Scientist: The target is SsrA-binding protein from Psychrobacter arcticus.

Its sequence: MSKKSKKPENQICANKKARHEYFIEETFEAGLSLQGWEVKAIRAGKMTITEAYIIFRNNEAFLFGAHIQPLLSSSTHVSPDSIRTRKLLLNRREIEKLFGAVNQKGYACVPLSCYWKNSLVKCQIGLALGKKQHDKRKTLKDRDWERDKQRGFKKDLD

The starting minibinder: MEELLRQIVAAGQAGDREELRRLFAELGKRVKDNLEAQFVNMVAQSLESREPDPEMDRLYAEEFEEVMREFREARAAQEAANQ

The two are predicted to dock like this:
């Protein structure tokens, strides 16, 4: 109860589209592999993720479609790719869980927000179901709970 | 599939948003792999929902083709392992 309130958000950006289109069942915190010019641009508020998605390849997770607009003061010797696909930093167990949910259970995996933590950019990502997929999920949930009742909860009223 | 991806890049470079929309819809009909299908659908939704921006459409199309090529390479490796 008296646990500390969450720190104020050091929020960089948020994905309101995800809230509108999906129900979020679980969230994870990922690191994000960034170049130096990207970090500078992010401090100026030049990152958006509303059209970004997480994809999986070769047991790794990537953030596709996140846009970071270069600052005009950036070096002209850098050739910034503002929409490059960026590697998400997650442990293997998290990647396996997310991949399994997306590949086998019909979840989508979407970025929800990005924020500063210990001078690093972090991305909150969510396992998400669309409204039709959420309805199917309720049906499967009922089957799972029926199995749990079989283990012994039927007599705990004694 | 390679031809559709080449056409997507060309449409993005031309700033032809209607052609991009048509090409993503066509690609969605042909993709069988679940991860690829989800990706195509998400990108097609993004094109419909975001404000028109020819530079973004070009960047998105070029990045999309690169990612799709990598999906196809990963799928080919999986098929070889399943023999």
């Amino acid at each position: 109860m008296s646990k500390k309130s969450k720190k104020p958000e050091n929020q960089i950006c948020a994905n309101k589209k995800a809230r509108h289109e999906y129900f979020i069942e679980e969230t994870f915190e990922a690191g994000l592999s960034l170049q130096g010019w990207e970090v500078k641009a992010i401090r100026a508020g030049k990152m958006t993720i509303t059209e970004a998605y997480i994809i999986f390849r070769n047991n790794e997770a990537f953030l596709f479609g996140a846009h970071i607009q270069p600052l005009l003061s950036s070096s002209t010797h850098v050739s910034p790719d503002s929409i490059r696909t960026r590697k998400l930093l997650l442990n293997r167990r998290e990647i396996e869980k997310l991949f399994g949910a997306v590949n086998q259970k019909g979840y989508a995996c979407v970025p929800l927000s990005c924020y500063w933590k210990n001078s690093l950019v972090k991305c909150q990502i969510g396992l998400a179901l669309g409204k039709k997929q959420h309805d199917k999920r309720k049906t499967l949930k009922d089957r799972d709970w029926e199995r749990d009742k079989q283990r012994g909860f039927k007599k705990d009223l004694d | 599939m390679e031809e559709l991806l080449r056409q997507i890049v060309a449409a993005g470079q031309a700033g032809d948003r209607e052609e991009l929309r048509r090409l993503f819809a066509e690609l969605g009909k042909r993709v069988k792999d679940n991860l690829e299908a989800q990706f195509v659908n998400m990108v097609a939704q993004s094109l419909e929902s975001r404000e028109p921006d020819p530079e973004m459409d070009r960047l998105y199309a070029e990045e999309f083709e690169e990612v799709m090529r990598e999906f196809r390479e990963a799928r080919a490796a999986q098929e070889a392992a399943n023999q």

All structures, and every verdict on whether an edit helps, hurts or leaves binding alone, are computed rather than measured.

What happens with Q to R at position 38 in the binder's helix 3, plus E to K at position 70 in helix 4?

Colleague: Predicted affinity is far lower. Q38 hydrogen-bonds to the backbone of target V102, and E70 forms a salt bridge with target R57. Lysine could repel that arginine, but the mutant cannot be placed reliably, and either edit could be responsible.

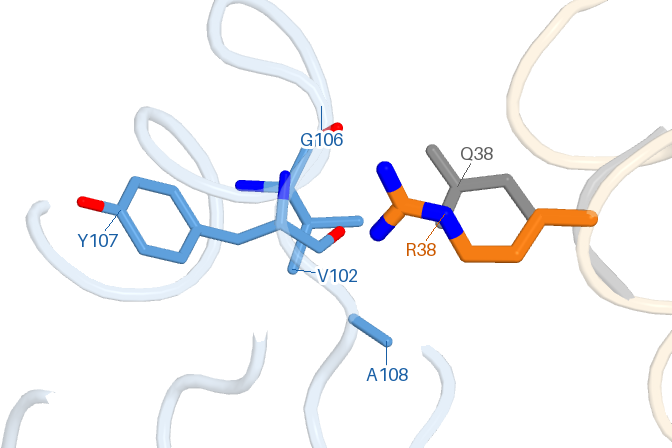
Q to R at position 38, overlaid on the parent pose near target V102 and Y107, with the old side chain gray, the new one orange and target residues blue. Each close-up shows one of several predicted models, with close polar atoms joined by dashes; the discussion ignores those that don't recur across predictions.

Scientist: How about M to L at position 42 and S to E at position 46, both in helix 3?

Colleague: That mutant underperforms badly in silico. L42 rests against target Y53, as methionine does. E46 gains a salt bridge to target K17 and a hydrogen bond to Y53, but replaces serine's hydrogen bond to target E51 with a close approach of like charges. Repulsion may explain why the binder shifts and its S49 loses target K17.

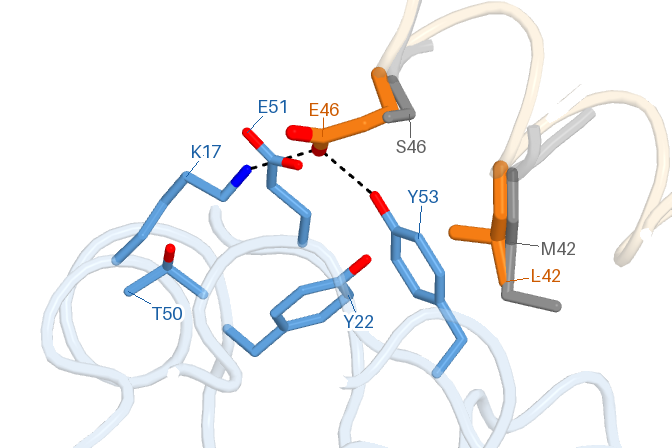
S to E at position 46 and M to L at position 42 near target K17, E51 and Y53, with the parent overlaid on the new pose.

Scientist: And M to D at position 42, with F to M at position 71 in helix 4?

Colleague: The pair is predicted to strengthen binding, so this becomes the parent sequence. D42 stays against target Y53 and adds a backbone hydrogen bond to it. M71 keeps phenylalanine's contact with target I55 and also reaches R57, perhaps through its flexibility. Either edit could supply the gain.

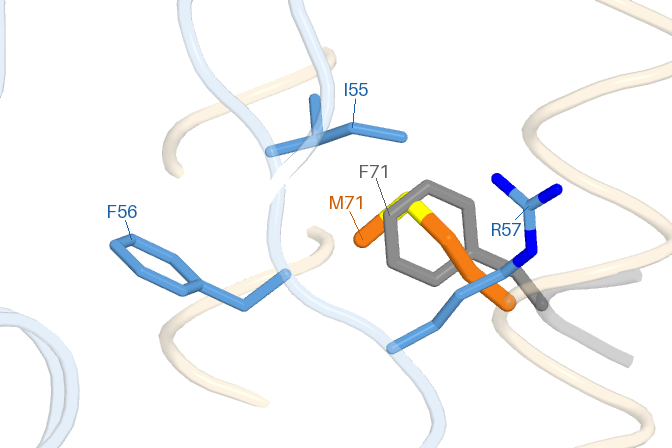
F to M at position 71, beside target I55, F56 and R57.

Scientist: What does E to D at position 48, in helix 3, do?

Colleague: It is predicted to weaken binding greatly. E48 has no stable target contact, and the mutant has no dependable pose, so the contacts don't explain the loss.

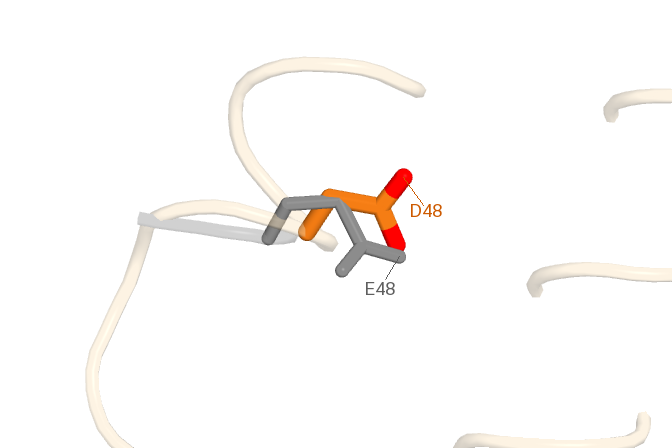
E to D at position 48, with no target residue near enough to draw.

Scientist: What about Q to H at position 45 and S to A at position 46, in the same helix?

Colleague: Predicted affinity is lower. H45 hydrogen-bonds to target E21, where glutamine has no lasting partner. Alanine lacks serine's hydroxyl, so it loses the bond to target E51 and only grazes that residue and Y53. The binder also shifts, leaving the cause uncertain.

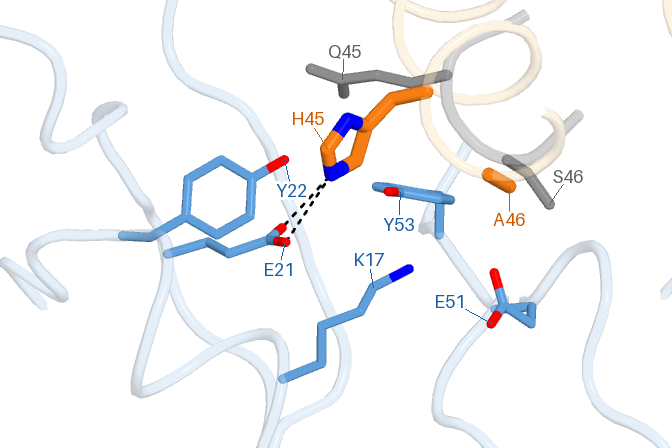
S to A at position 46 and Q to H at position 45, near target E21, E51 and Y53.

Scientist: Suppose Q to H at position 45 comes with E to P at position 51, in a binder loop.

Colleague: This outperforms the parent sequence in silico, and both edits carry forward. H45 again bonds to target E21, while binder N34 and Q38 settle against target N103 and V102. D42's backbone bond and S46's contact with target Y53 are lost. Neither residue at binder position 51 holds a target contact; proline might stiffen the loop, but its contribution isn't isolated.

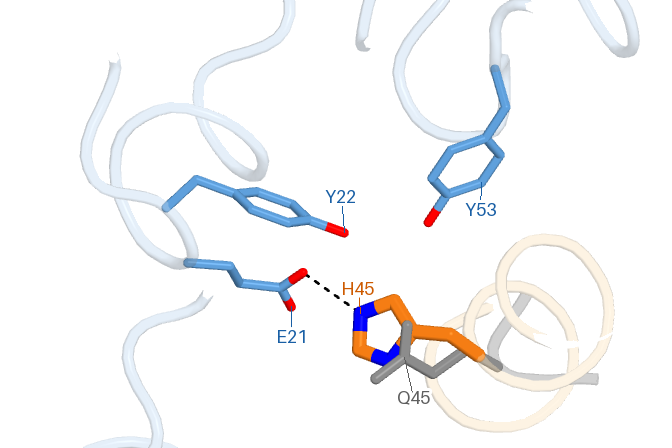
Q to H at position 45, beside target E21, Y22 and Y53.

Scientist: And S to A at position 46, with E to A at position 73 in helix 4?

Colleague: Predicted affinity is about the same, so the parent sequence stays. A46 touches target E51 without serine's hydrogen bond, and binder Y60 stops leaning on that glutamate. Position 73 engages nothing either way. The serine's bond seems dispensable in this background.

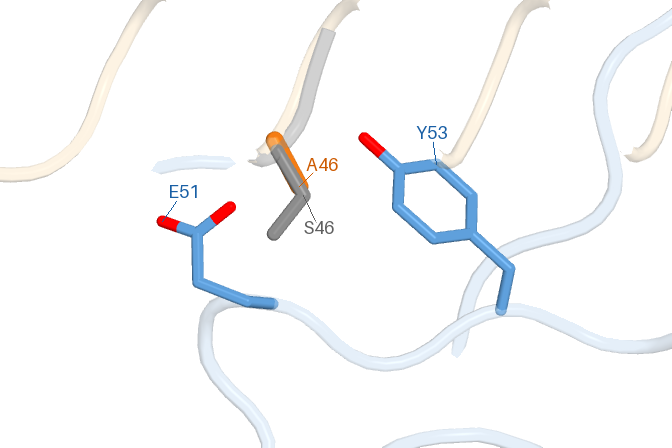
S to A at position 46, beside target E51 and Y53.

Scientist: What about Q to A at position 78, further along helix 4?

Colleague: It ties in silico and isn't kept. Neither side chain has a regular target partner, and binder S46 regains contact with target Y53 without evident benefit.

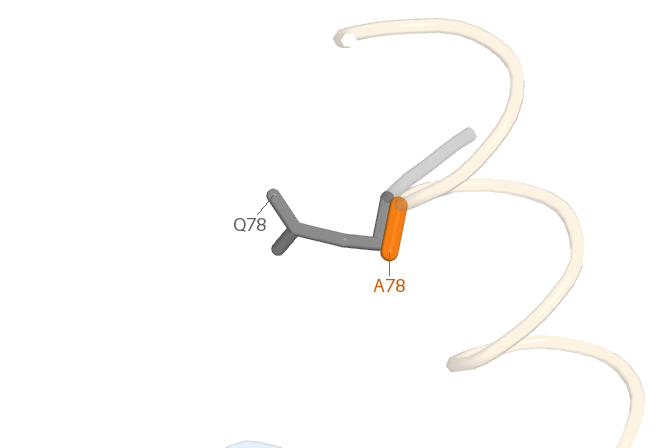
Q to A at position 78, with no target residue in drawing range.

Scientist: How do S to F at position 46 and E to Q at position 63, in helix 4, fare?

Colleague: Together they are predicted to weaken binding sharply. In the parent sequence, S46 bonds to target E51, while E63 lies against target F64, I83 and R84 and hydrogen-bonds to T85's backbone and side chain. Phenylalanine may crowd its site, or glutamine may disturb those bonds, but no trustworthy pose emerges to check.

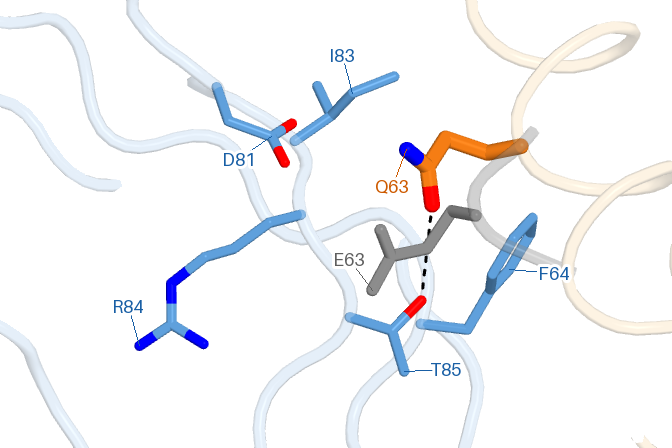
E to Q at position 63, among target F64, D81, I83, R84 and T85.

Scientist: And N to D at position 34 in helix 3, with M to N at position 71?

Colleague: Predicted affinity is much lower, and the mutant's placement is uncertain. N34 bonds to the backbone of target N103, and aspartate lacks its amide donor. M71 covers target I55 and R57, which may not suit a short, polar asparagine. Either could matter.

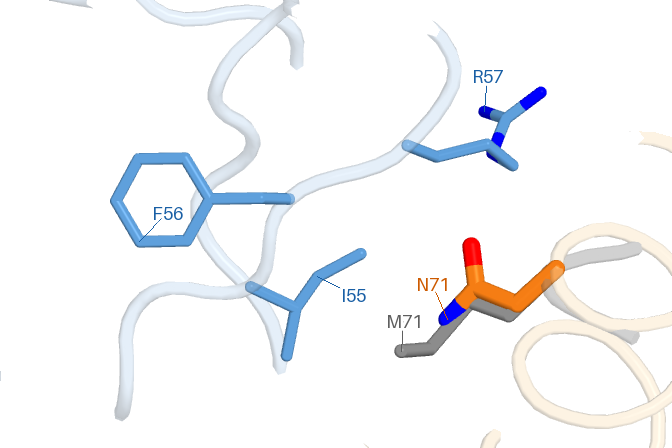
M to N at position 71, overlaid on the parent pose near target I55 and R57.

Scientist: What follows from Q to E at position 13, in helix 1?

Colleague: Predicted binding is essentially unchanged, and the parent sequence stands. Neither residue engages the target, which probably makes the added charge easy to tolerate.

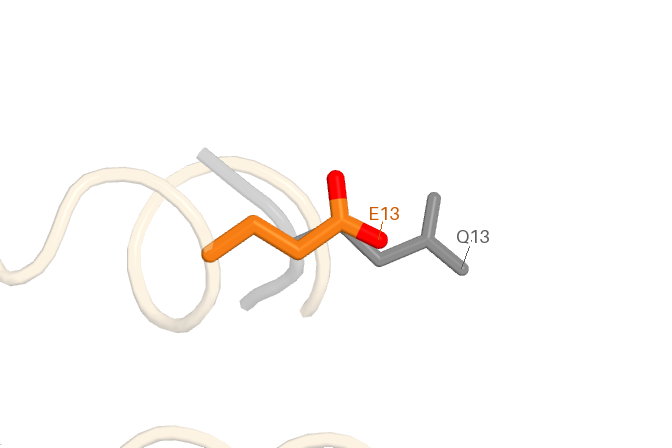
Q to E at position 13, with no target residue close enough to show.

Scientist: And Y to N at position 60, in helix 4?

Colleague: It underperforms by a wide margin in silico. Y60 nestles among target E51, F64, G65 and I83, hydrogen-bonding to the backbones of E51 and G65. Asparagine is probably too small to fill that space and reach those partners, though the mutant yields no reliable pose.

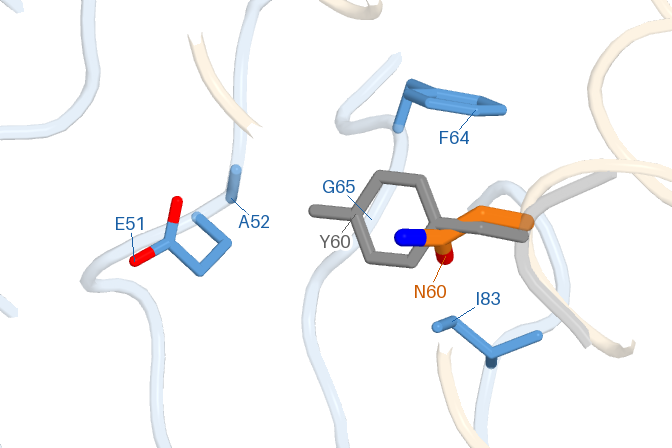
Y to N at position 60, overlaid on the parent pose among target E51, F64, G65 and I83.

Scientist: What about E to K at position 66, also in helix 4?

Colleague: Predicted affinity is higher, making this the parent sequence. Neither residue contacts the target consistently, although binder D42 recovers its backbone bond to target Y53. A positive charge may suit the neighbourhood of target D81, but that is inference.

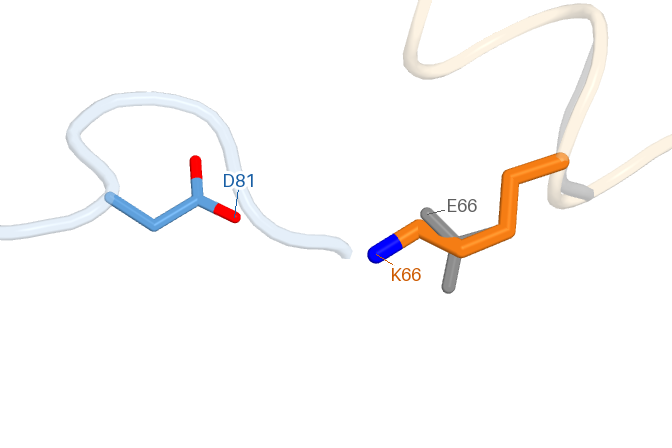
E to K at position 66 near target D81, with the previous parent overlaid on the new pose.

Scientist: How does E to D at position 63 compare?

Colleague: It is predicted to weaken binding severely. D63 keeps the charge, the contacts with target F64, I83 and R84, and the bond to T85's side chain, but loses T85's backbone. Binder D42's bond to target Y53 and M71's contact with target I55 also go. Glutamate's extra reach appears important.

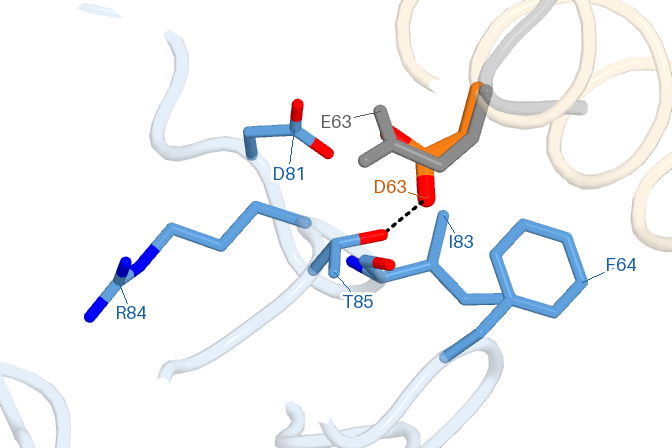
E to D at position 63, among target F64, D81, I83, R84 and T85.

Scientist: And G to E at position 28 in helix 2, with M to E at position 71?

Colleague: This mutant underperforms in silico. Position 28 stays out of steady contact. E71 touches target R57 without forming a salt bridge and gives up I55; the binder shifts, and its E70 no longer rests against R57. Losing nonpolar contact is a plausible cause, though the edits aren't separated.

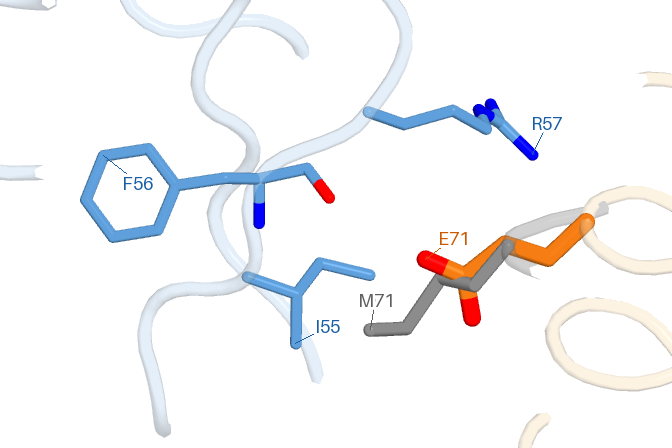
M to E at position 71, beside target I55, F56 and R57.

Scientist: What about N to T at position 34 with E to H at position 63?

Colleague: Predicted affinity is far lower. T34 touches target N103 without asparagine's bond to its backbone. H63 stays against target F64 and I83 and bonds to D81, but loses R84 and both bonds to T85. Removing the like-charge pairing with D81 apparently cannot offset the combined losses.

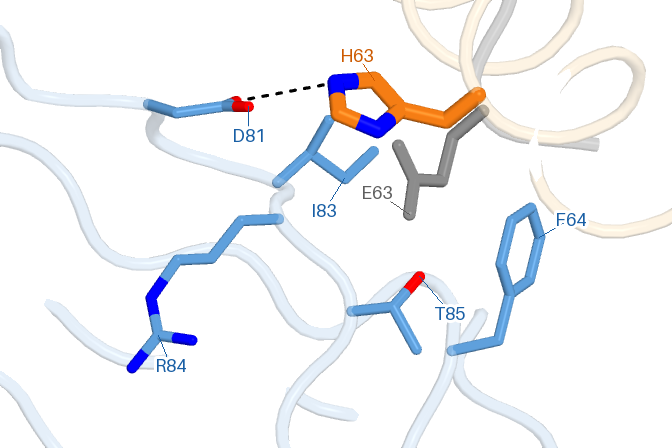
E to H at position 63, among target F64, D81, I83, R84 and T85.

Scientist: Which design is best overall?

Colleague: The one combining M to D at position 42, Q to H at position 45, E to P at position 51, E to K at position 66 and F to M at position 71. It far outperforms the start in silico, with a confidently modelled interface.

Its sequence: MEELLRQIVAAGQAGDREELRRLFAELGKRVKDNLEAQFVNDVAHSLESRPPDPEMDRLYAEEFEKVMREMREARAAQEAANQ

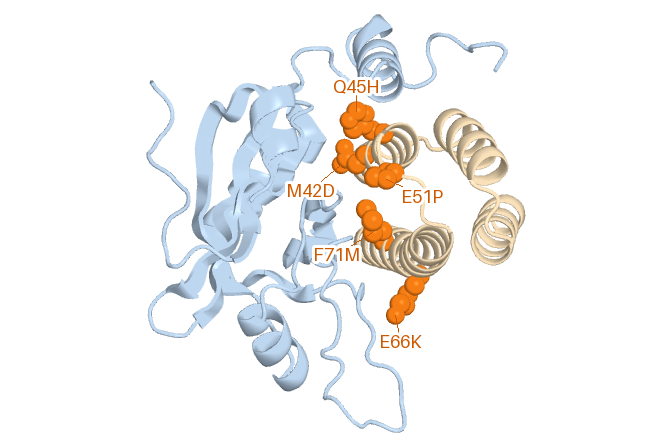
The final complex, with the target pale blue, the binder pale orange and side chains that differ from the start as orange spheres.

Scientist: So what does this target want from a binder?

Colleague: The predictions favor nonpolar contact from helices 3 and 4, edged with hydrogen bonds. Binder F39, V43, L59 and V67 cover the target's I55, F64 and I83, while binder L35 meets target F99, though none of these is varied. Single edits best support a large, hydrogen-bonding aromatic at binder position 60 and a glutamate at 63, long enough to reach target T85's backbone. Lysine is favored over glutamate at 66.

Paired edits more tentatively favor a flexible nonpolar residue at 71 for target I55 and R57, an acid at 70 for R57, asparagine at 34 for N103, aspartate at 42 for Y53 and histidine at 45 for E21. They point to a small residue at 46, avoiding bulk or negative charge beside target E51, and away from polar residues at 71. The predictions also disfavor shortening binder Y60, E63 or even E48, which has no steady target contact.